Reshaping a minibinder against an archaeal metallopeptidase domain

The starting design was a 67-residue minibinder whose three helices lay against the strands and loops of its target, a metallopeptidase domain-containing protein from unclassified Candidatus Bathyarchaeota. Every structure here was modeled, and every binding outcome is a prediction rather than a measurement.

The target: MDRTRGFNDIFLLVKKAVYNSLGRRRVGLMLGLSDLPSNVAAYYTPGVIILNRKVLDKLRREVKDQRLFNSYLFHILLHEYLHSLGYDEGYAGELCYMVCRENLGDEHPATMMARYGISTVIPSLKNVEESLEEMTEPTLGKVELVKNFDSENVTYLA

The starting binder: MEGYTPQEKKEHEFHDFLREFFELSDEEQKEILDEISKKKGGKPNLLWLFEHRKDSREVLERVKARR

The predicted pose of the binder on its target:
Amino acid sequence: MDRTRGFNDIFLLVKKAVYNSLGRRRVGLMLGLSDLPSNVAAYYTPGVIILNRKVLDKLRREVKDQRLFNSYLFHILLHEYLHSLGYDEGYAGELCYMVCRENLGDEHPATMMARYGISTVIPSLKNVEESLEEMTEPTLGKVELVKNFDSENVTYLA
Amino acid sequence: MEGYTPQEKKEHEFHDFLREFFELSDEEQKEILDEISKKKGGKPNLLWLFEHRKDSREVLERVKARR
Repeated sequence: MDRTRGFNDIFLLVKKAVYNSLGRRRVGLMLGLSDLPSNVAAYYTPGVIILNRKVLDKLRREVKDQRLFNSYLFHILLHEYLHSLGYDEGYAGELCYMVCRENLGDEHPATMMARYGISTVIPSLKNVEESLEEMTEPTLGKVELVKNFDSENVTYLA
Repeated sequence: MEGYTPQEKKEHEFHDFLREFFELSDEEQKEILDEISKKKGGKPNLLWLFEHRKDSREVLERVKARR
């Protein structure tokens, strides 16, 4: 699916940026889509990144700029990837800004989101935060798994 | 690869559960979640399912065995 290709393409850029800046990497992550509270961008559990489908749908309806959409994905996936490497919320935020700055520059929309918050760059997402720590949602019956996410990296390491 | 860390092994077990769960019918998925919810005393989230992955796996296997 085109959506699956887009998530994987952005995530490969995230992994390259983290490796370039921190010398860290991992494989074997799942990506899912779910309807979370409107003020939450994503959710991380061990080995699984969940993106909020409500926020993604809102972006697609209200922001026609593909560059902004990709910058949002880069920022959010980077934030959750850092959690998957063992960084807590406070340090993950600092590293997210540093990785964005070093790989994309100070003025890139993803860097601006990491430094000043998502809504500063995308006002239509005024109350959206990167993650929630205590959440009873999503349940398994409402999660759409993205097929073959993070599965191709081992095969193409040349 | 040398081998997985203990955390990576736990994640692999949970990923196998999730892949198998989502391949089941909507009715089977509902049966599994309903049974787990009764044991927990409320709807489980993903973190709870990960932490209780052995119990979750056992429920899934019982429902699959009915086939």

On the binder's first helix, Glu11 formed a salt bridge with target Arg26, and His15 hydrogen-bonded to the backbone of target Gly28 and Gly47. Hydrophobic side chains from all three helices gathered around target Leu140, in a loop. Each variant was built on the best design so far, the template, and substitutions always refer to the binder.

His15→Asn was predicted to leave binding essentially unchanged. Asparagine kept both backbone hydrogen bonds and the contact with target Met30, suggesting that a small amide could do the ring's polar job. The starting design remained the template.

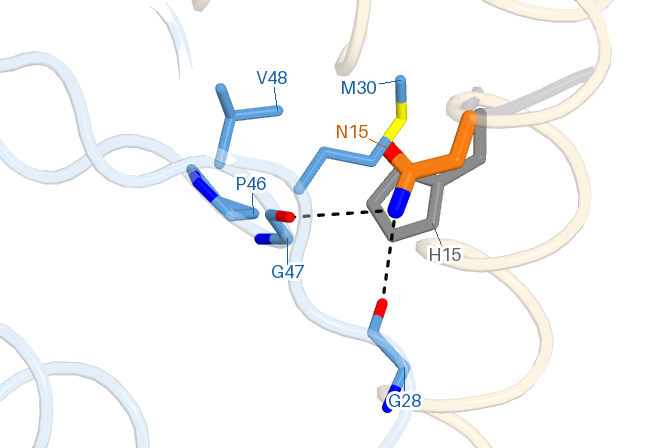
His15→Asn near target Gly28, Met30 and Gly47, with the old side chain gray, the new one orange and target residues blue. Dashes in these pictures mark polar contacts in a single prediction; the description keeps to bonds found in a majority of the models.

Glu11→Gln/Leu33→Phe/Phe50→Asn was predicted to impair binding. The variant could not be placed reliably, so its contacts are unknown. It removed the charge facing target Arg26 and the ring resting on target Pro46, and enlarged a neighbor of target Leu140. Any of these could have mattered.

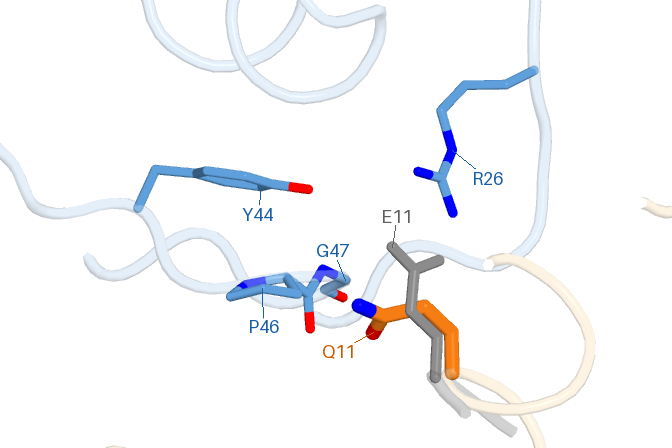
Glu11→Gln near target Arg26 and Pro46, with the variant laid onto the template's pose.

For Glu11→Lys/Leu33→Tyr, the predicted effect was negative, again with no trustworthy arrangement of the complex. Lysine would put a positive charge opposite target Arg26, making repulsion plausible, although the bulkier tyrosine beside target Leu140 may have contributed.

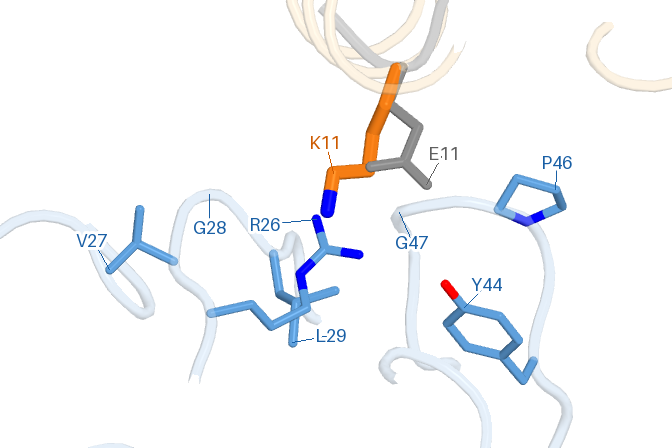
Glu11→Lys near target Arg26 and Gly47, with the variant superimposed on the template's pose.

Phe22→Ile was predicted to strengthen binding and gave a new template. Phenylalanine had touched target Leu140, Val143 and Leu145, whereas isoleucine met Leu145 and Lys147. The binder shifted, and its Pro44 and Leu47 gained backbone hydrogen bonds to target Leu140 and Glu137, while its His15 lost the bond to target Gly47. The benefit may have come from this repositioning more than from isoleucine itself.

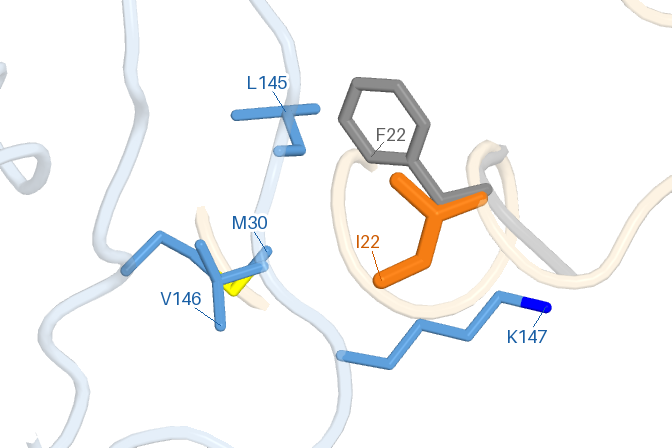
Phe22→Ile near target Leu145 and Lys147, with the old binder laid onto the new pose.

His12→Lys/His15→Gln/Arg19→Trp brought a predicted gain and was carried forward. Arginine had only grazed the target, but tryptophan lay against its Met30, Leu145 and Lys147, a largely nonpolar patch suited to a broad ring. Glutamine hydrogen-bonded to the backbone of target Gly28 and Gly47, while the new lysine made no lasting contact. Tryptophan and glutamine seem the likelier contributors, though neither was tested alone.

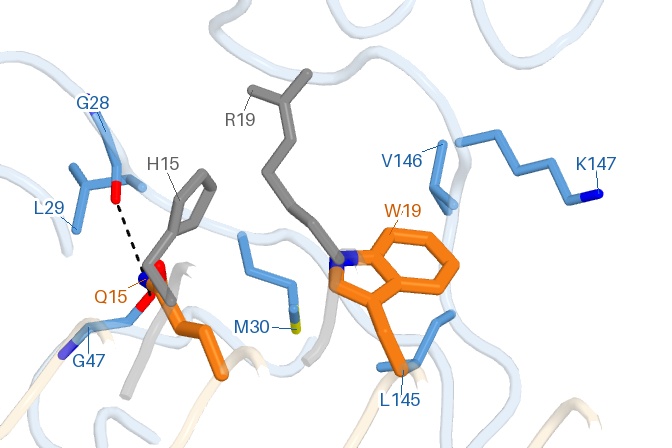
His15→Gln/Arg19→Trp among target Gly28, Met30, Gly47, Leu145 and Lys147.

Phe50→Gln was predicted to destabilize the complex severely. Glutamine still touched target Pro46, and even added hydrogen bonds to its backbone and to target Thr45. Elsewhere, however, contacts with target Pro138, Thr139 and Leu140 were lost. Polar groups must shed water to pair up, and these bonds probably could not repay the loss of aromatic packing.

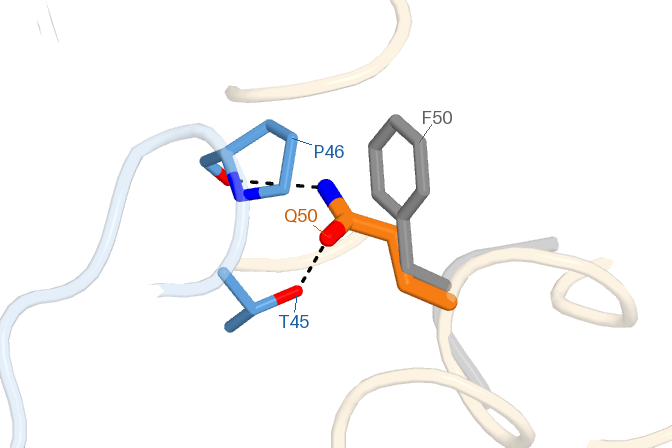
Phe50→Gln beside target Thr45 and Pro46.

Glu11→Gln/Leu46→Met/Leu49→Phe produced a large predicted loss. The salt bridge to target Arg26 became a hydrogen bond. Methionine kept most of leucine's partners, trading target Val143 for Val48, and phenylalanine stayed on target Leu140. The missing charge is a reasonable suspect, but a poorer hydrophobic fit cannot be excluded.

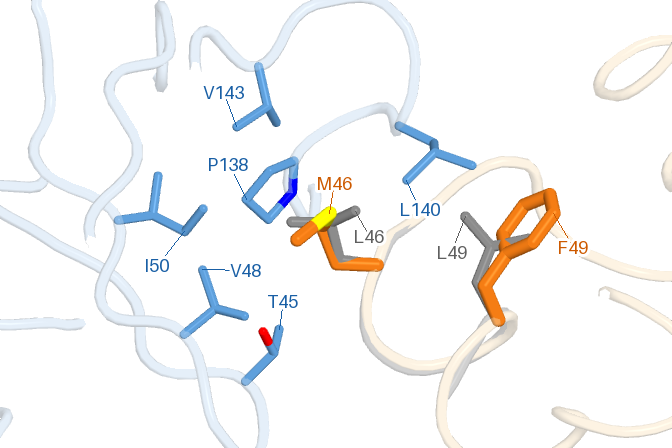
Leu46→Met/Leu49→Phe near target Val48, Ile50, Pro138 and Leu140.

Ile22→Phe/Leu47→Lys/Ser56→Leu was predicted to improve binding and became the template. The restored phenylalanine reached target Leu140 and Val143 as well as Leu145, and binder Asp26 gained a salt bridge with target Lys142, although other contacts with target Leu140 fell away. Lysine replaced leucine against target Glu137, an acidic neighbor that should suit it, while position 56 made no steady contact. Since isoleucine had earlier been favored, either the preference at 22 depended on its surroundings or the accompanying substitutions supplied the gain.

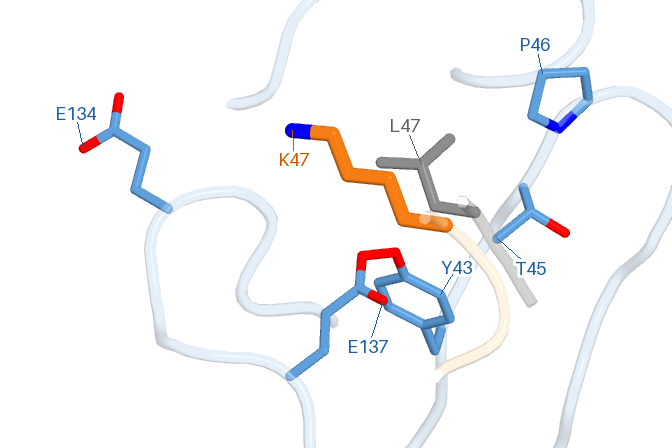
Leu47→Lys near target Glu134 and Glu137.

With Glu11→Tyr/Phe14→Tyr/Asn45→Leu, the predicted effect was strongly negative, and no dependable pose emerged. The original side chains had supplied the salt bridge to target Arg26, packing against target Val48 and a hydrogen bond to target Glu137. Removing both polar interactions while adding a hydroxyl near a nonpolar contact may have been too much.

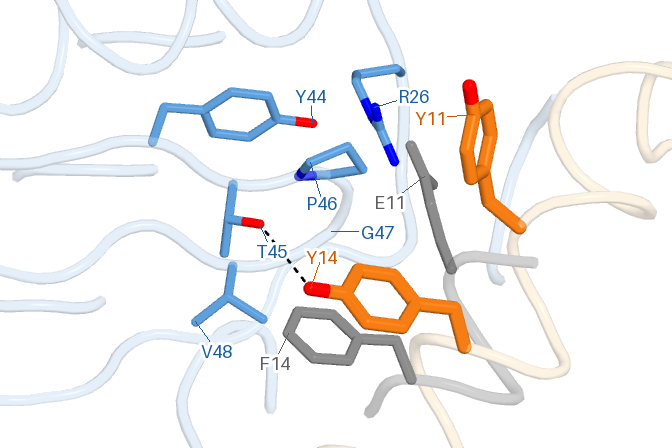
Glu11→Tyr/Phe14→Tyr near target Arg26, Pro46 and Val48.

Gln7→Met/Gln15→Ala/Phe22→Tyr was predicted to weaken binding greatly. Methionine picked up target Gly28, but alanine could not make glutamine's hydrogen bonds to the target backbone. Tyrosine kept only target Val143, losing Leu140 and Leu145. Both the lost bonds and a hydroxyl in a greasy patch are plausible causes.

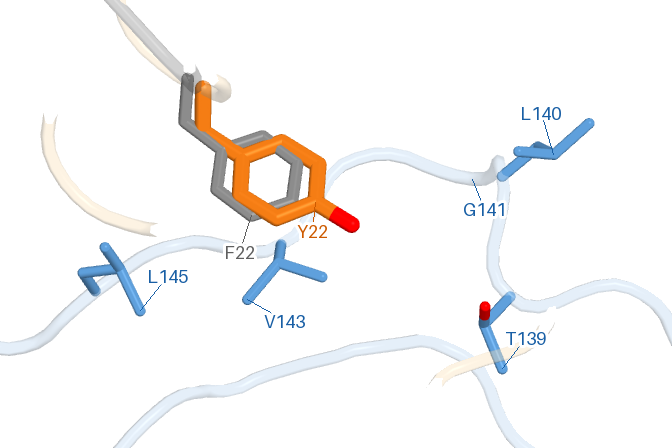
Phe22→Tyr beside target Leu140, Val143 and Leu145.

Leu46→Gln gave a large predicted loss. Leucine had reached from the third helix to target Tyr43, Ile50 and Leu140, whereas glutamine retained only Tyr43. As a lone substitution, this was good evidence that the site prefers a hydrophobic side chain bridging the target's strands and loop.

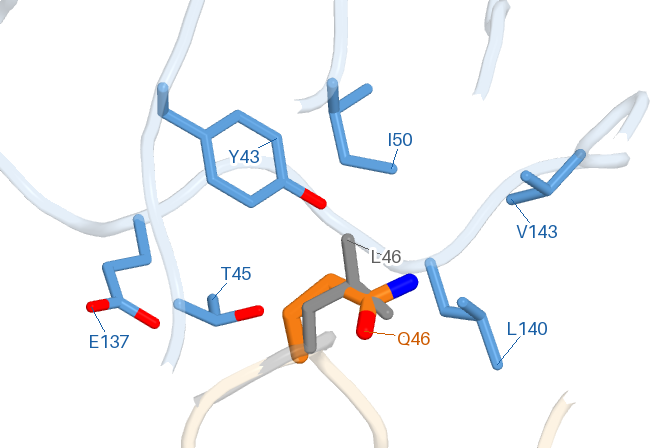
Leu46→Gln among target Tyr43, Ile50 and Leu140.

Leu18→Ile/Phe22→Met was predicted to destabilize the complex. Isoleucine kept target Met30 and added Leu145, but methionine held only target Val143. Binder Pro44 also lost its backbone hydrogen bond with target Leu140. A flexible chain may have covered this patch less well than the ring.

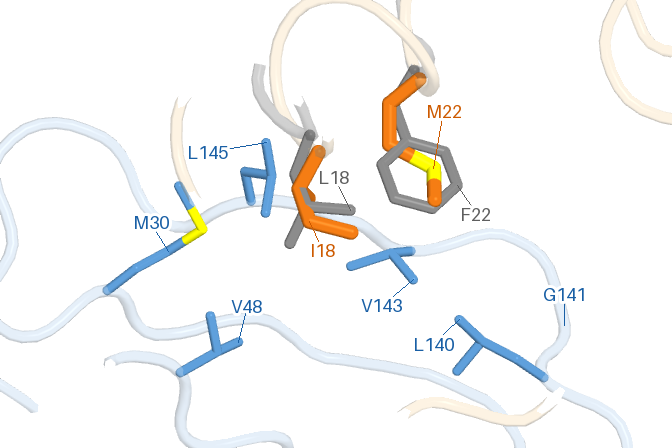
Leu18→Ile/Phe22→Met near target Met30, Val143 and Leu145.

Glu11→Leu/Phe22→Met was predicted to impair binding severely, and the binder's placement became uncertain. Leucine cannot pair with the charge of target Arg26. Methionine at 22 had just appeared in a milder loss, which points toward position 11, though the comparison was not a clean one.

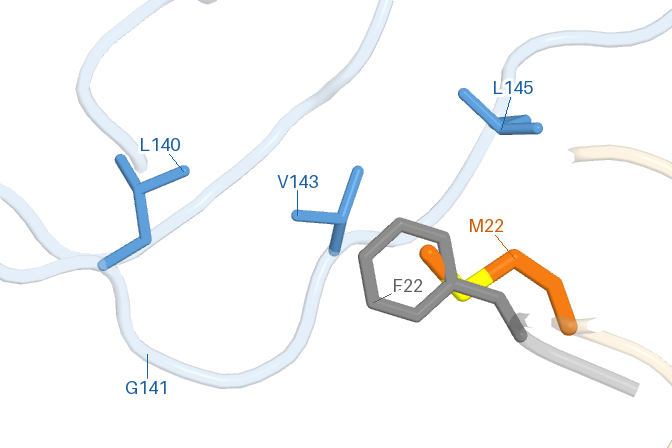
Phe22→Met beside target Leu140, Val143 and Leu145.

For Gln15→Ala/Phe21→Leu/Leu46→Ile, the predicted loss was large, with no reliable complex to inspect. Binder Phe21 had only brushed target Leu140, so suspicion falls more on removing glutamine's hydrogen bonds, or on fitting a differently branched side chain against target Tyr43 and Ile50.

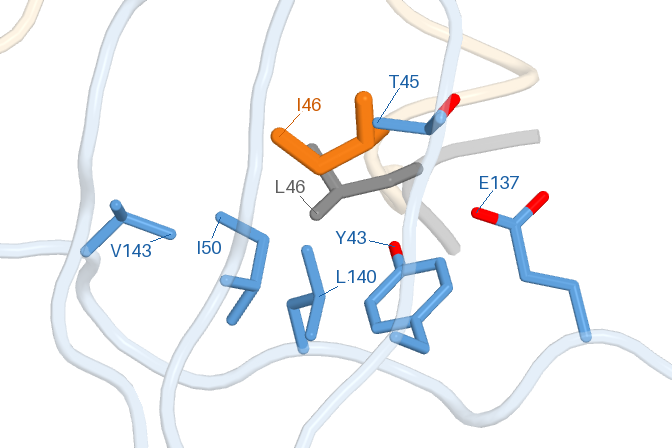
Leu46→Ile near target Tyr43, Ile50 and Leu140.

Leu18→Phe/Asp26→Phe/Leu33→Ala was predicted to weaken binding. Position 18 left target Met30 for Val48, Ile50, Val143 and Leu145. However, the salt bridge to target Lys142 vanished, binder Phe22 lost target Leu140, and binder Leu46 lost target Ile50. The ring at 18 may have won its contacts by displacing its neighbors.

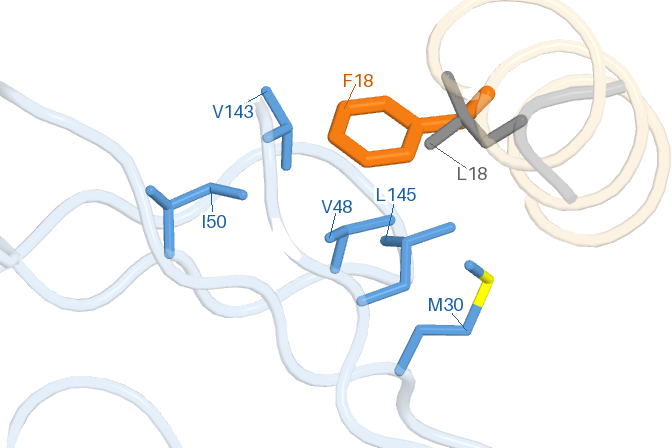
Leu18→Phe among target Met30, Val48, Ile50, Val143 and Leu145.

Leu18→Met/Leu46→Phe was predicted to stabilize the complex and was kept. Phenylalanine preserved leucine's contacts with target Tyr43, Ile50 and Leu140 and added Thr45 and Val143, while position 18 moved from target Met30 to Leu145. The larger ring probably filled the site more completely, perhaps with flexible methionine making room, but their contributions were not separated.

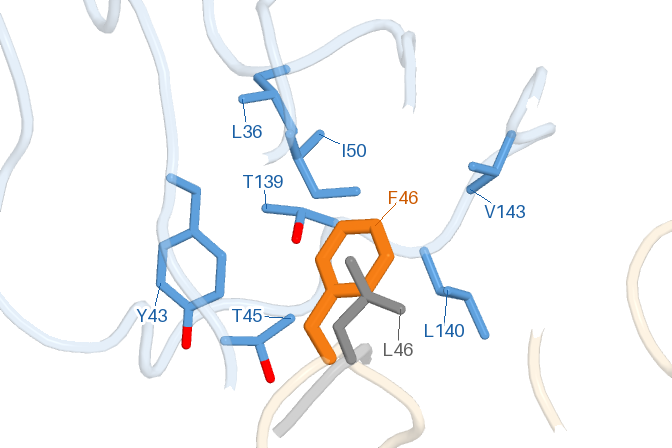
Leu46→Phe among target Tyr43, Thr45, Ile50, Leu140 and Val143.

That variant was the best overall, with a confidently modeled interface and a large predicted gain over the start. It carried His12→Lys/His15→Gln/Leu18→Met/Arg19→Trp/Leu46→Phe/Leu47→Lys/Ser56→Leu.

The final binder: MEGYTPQEKKEKEFQDFMWEFFELSDEEQKEILDEISKKKGGKPNFKWLFEHRKDLREVLERVKARR

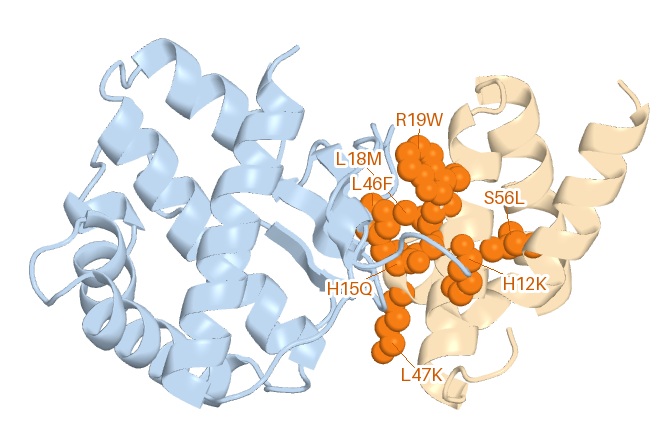
The final complex, with the target pale blue, the binder pale orange and side chains that differ from the start as orange spheres.

For this target, the predictions favored a hydrophobic center: phenylalanine at binder position 46 between the target's strands and its Leu140 loop, methionine at 18, tryptophan at 19 across target Met30 and Leu145, and phenylalanine at 50 on target Pro46. Binder Phe14, Leu33 and Leu49 completed that surface. Position 22 accepted isoleucine or phenylalanine in different settings, whereas variants with methionine or tyrosine there fared worse.

Around that center, they favored glutamate at binder position 11 facing target Arg26, and a hydrogen-bonding side chain such as glutamine at 15 for the backbone of target Gly28 and Gly47. Binder Asp26 and Lys47 added modeled salt bridges to target Lys142 and Glu134. Every variant that replaced Glu11 or put alanine at 15 was predicted to bind less well, though always alongside other substitutions. The clearest thing to avoid was a polar side chain like glutamine at 46 or 50, even where it offered new hydrogen bonds.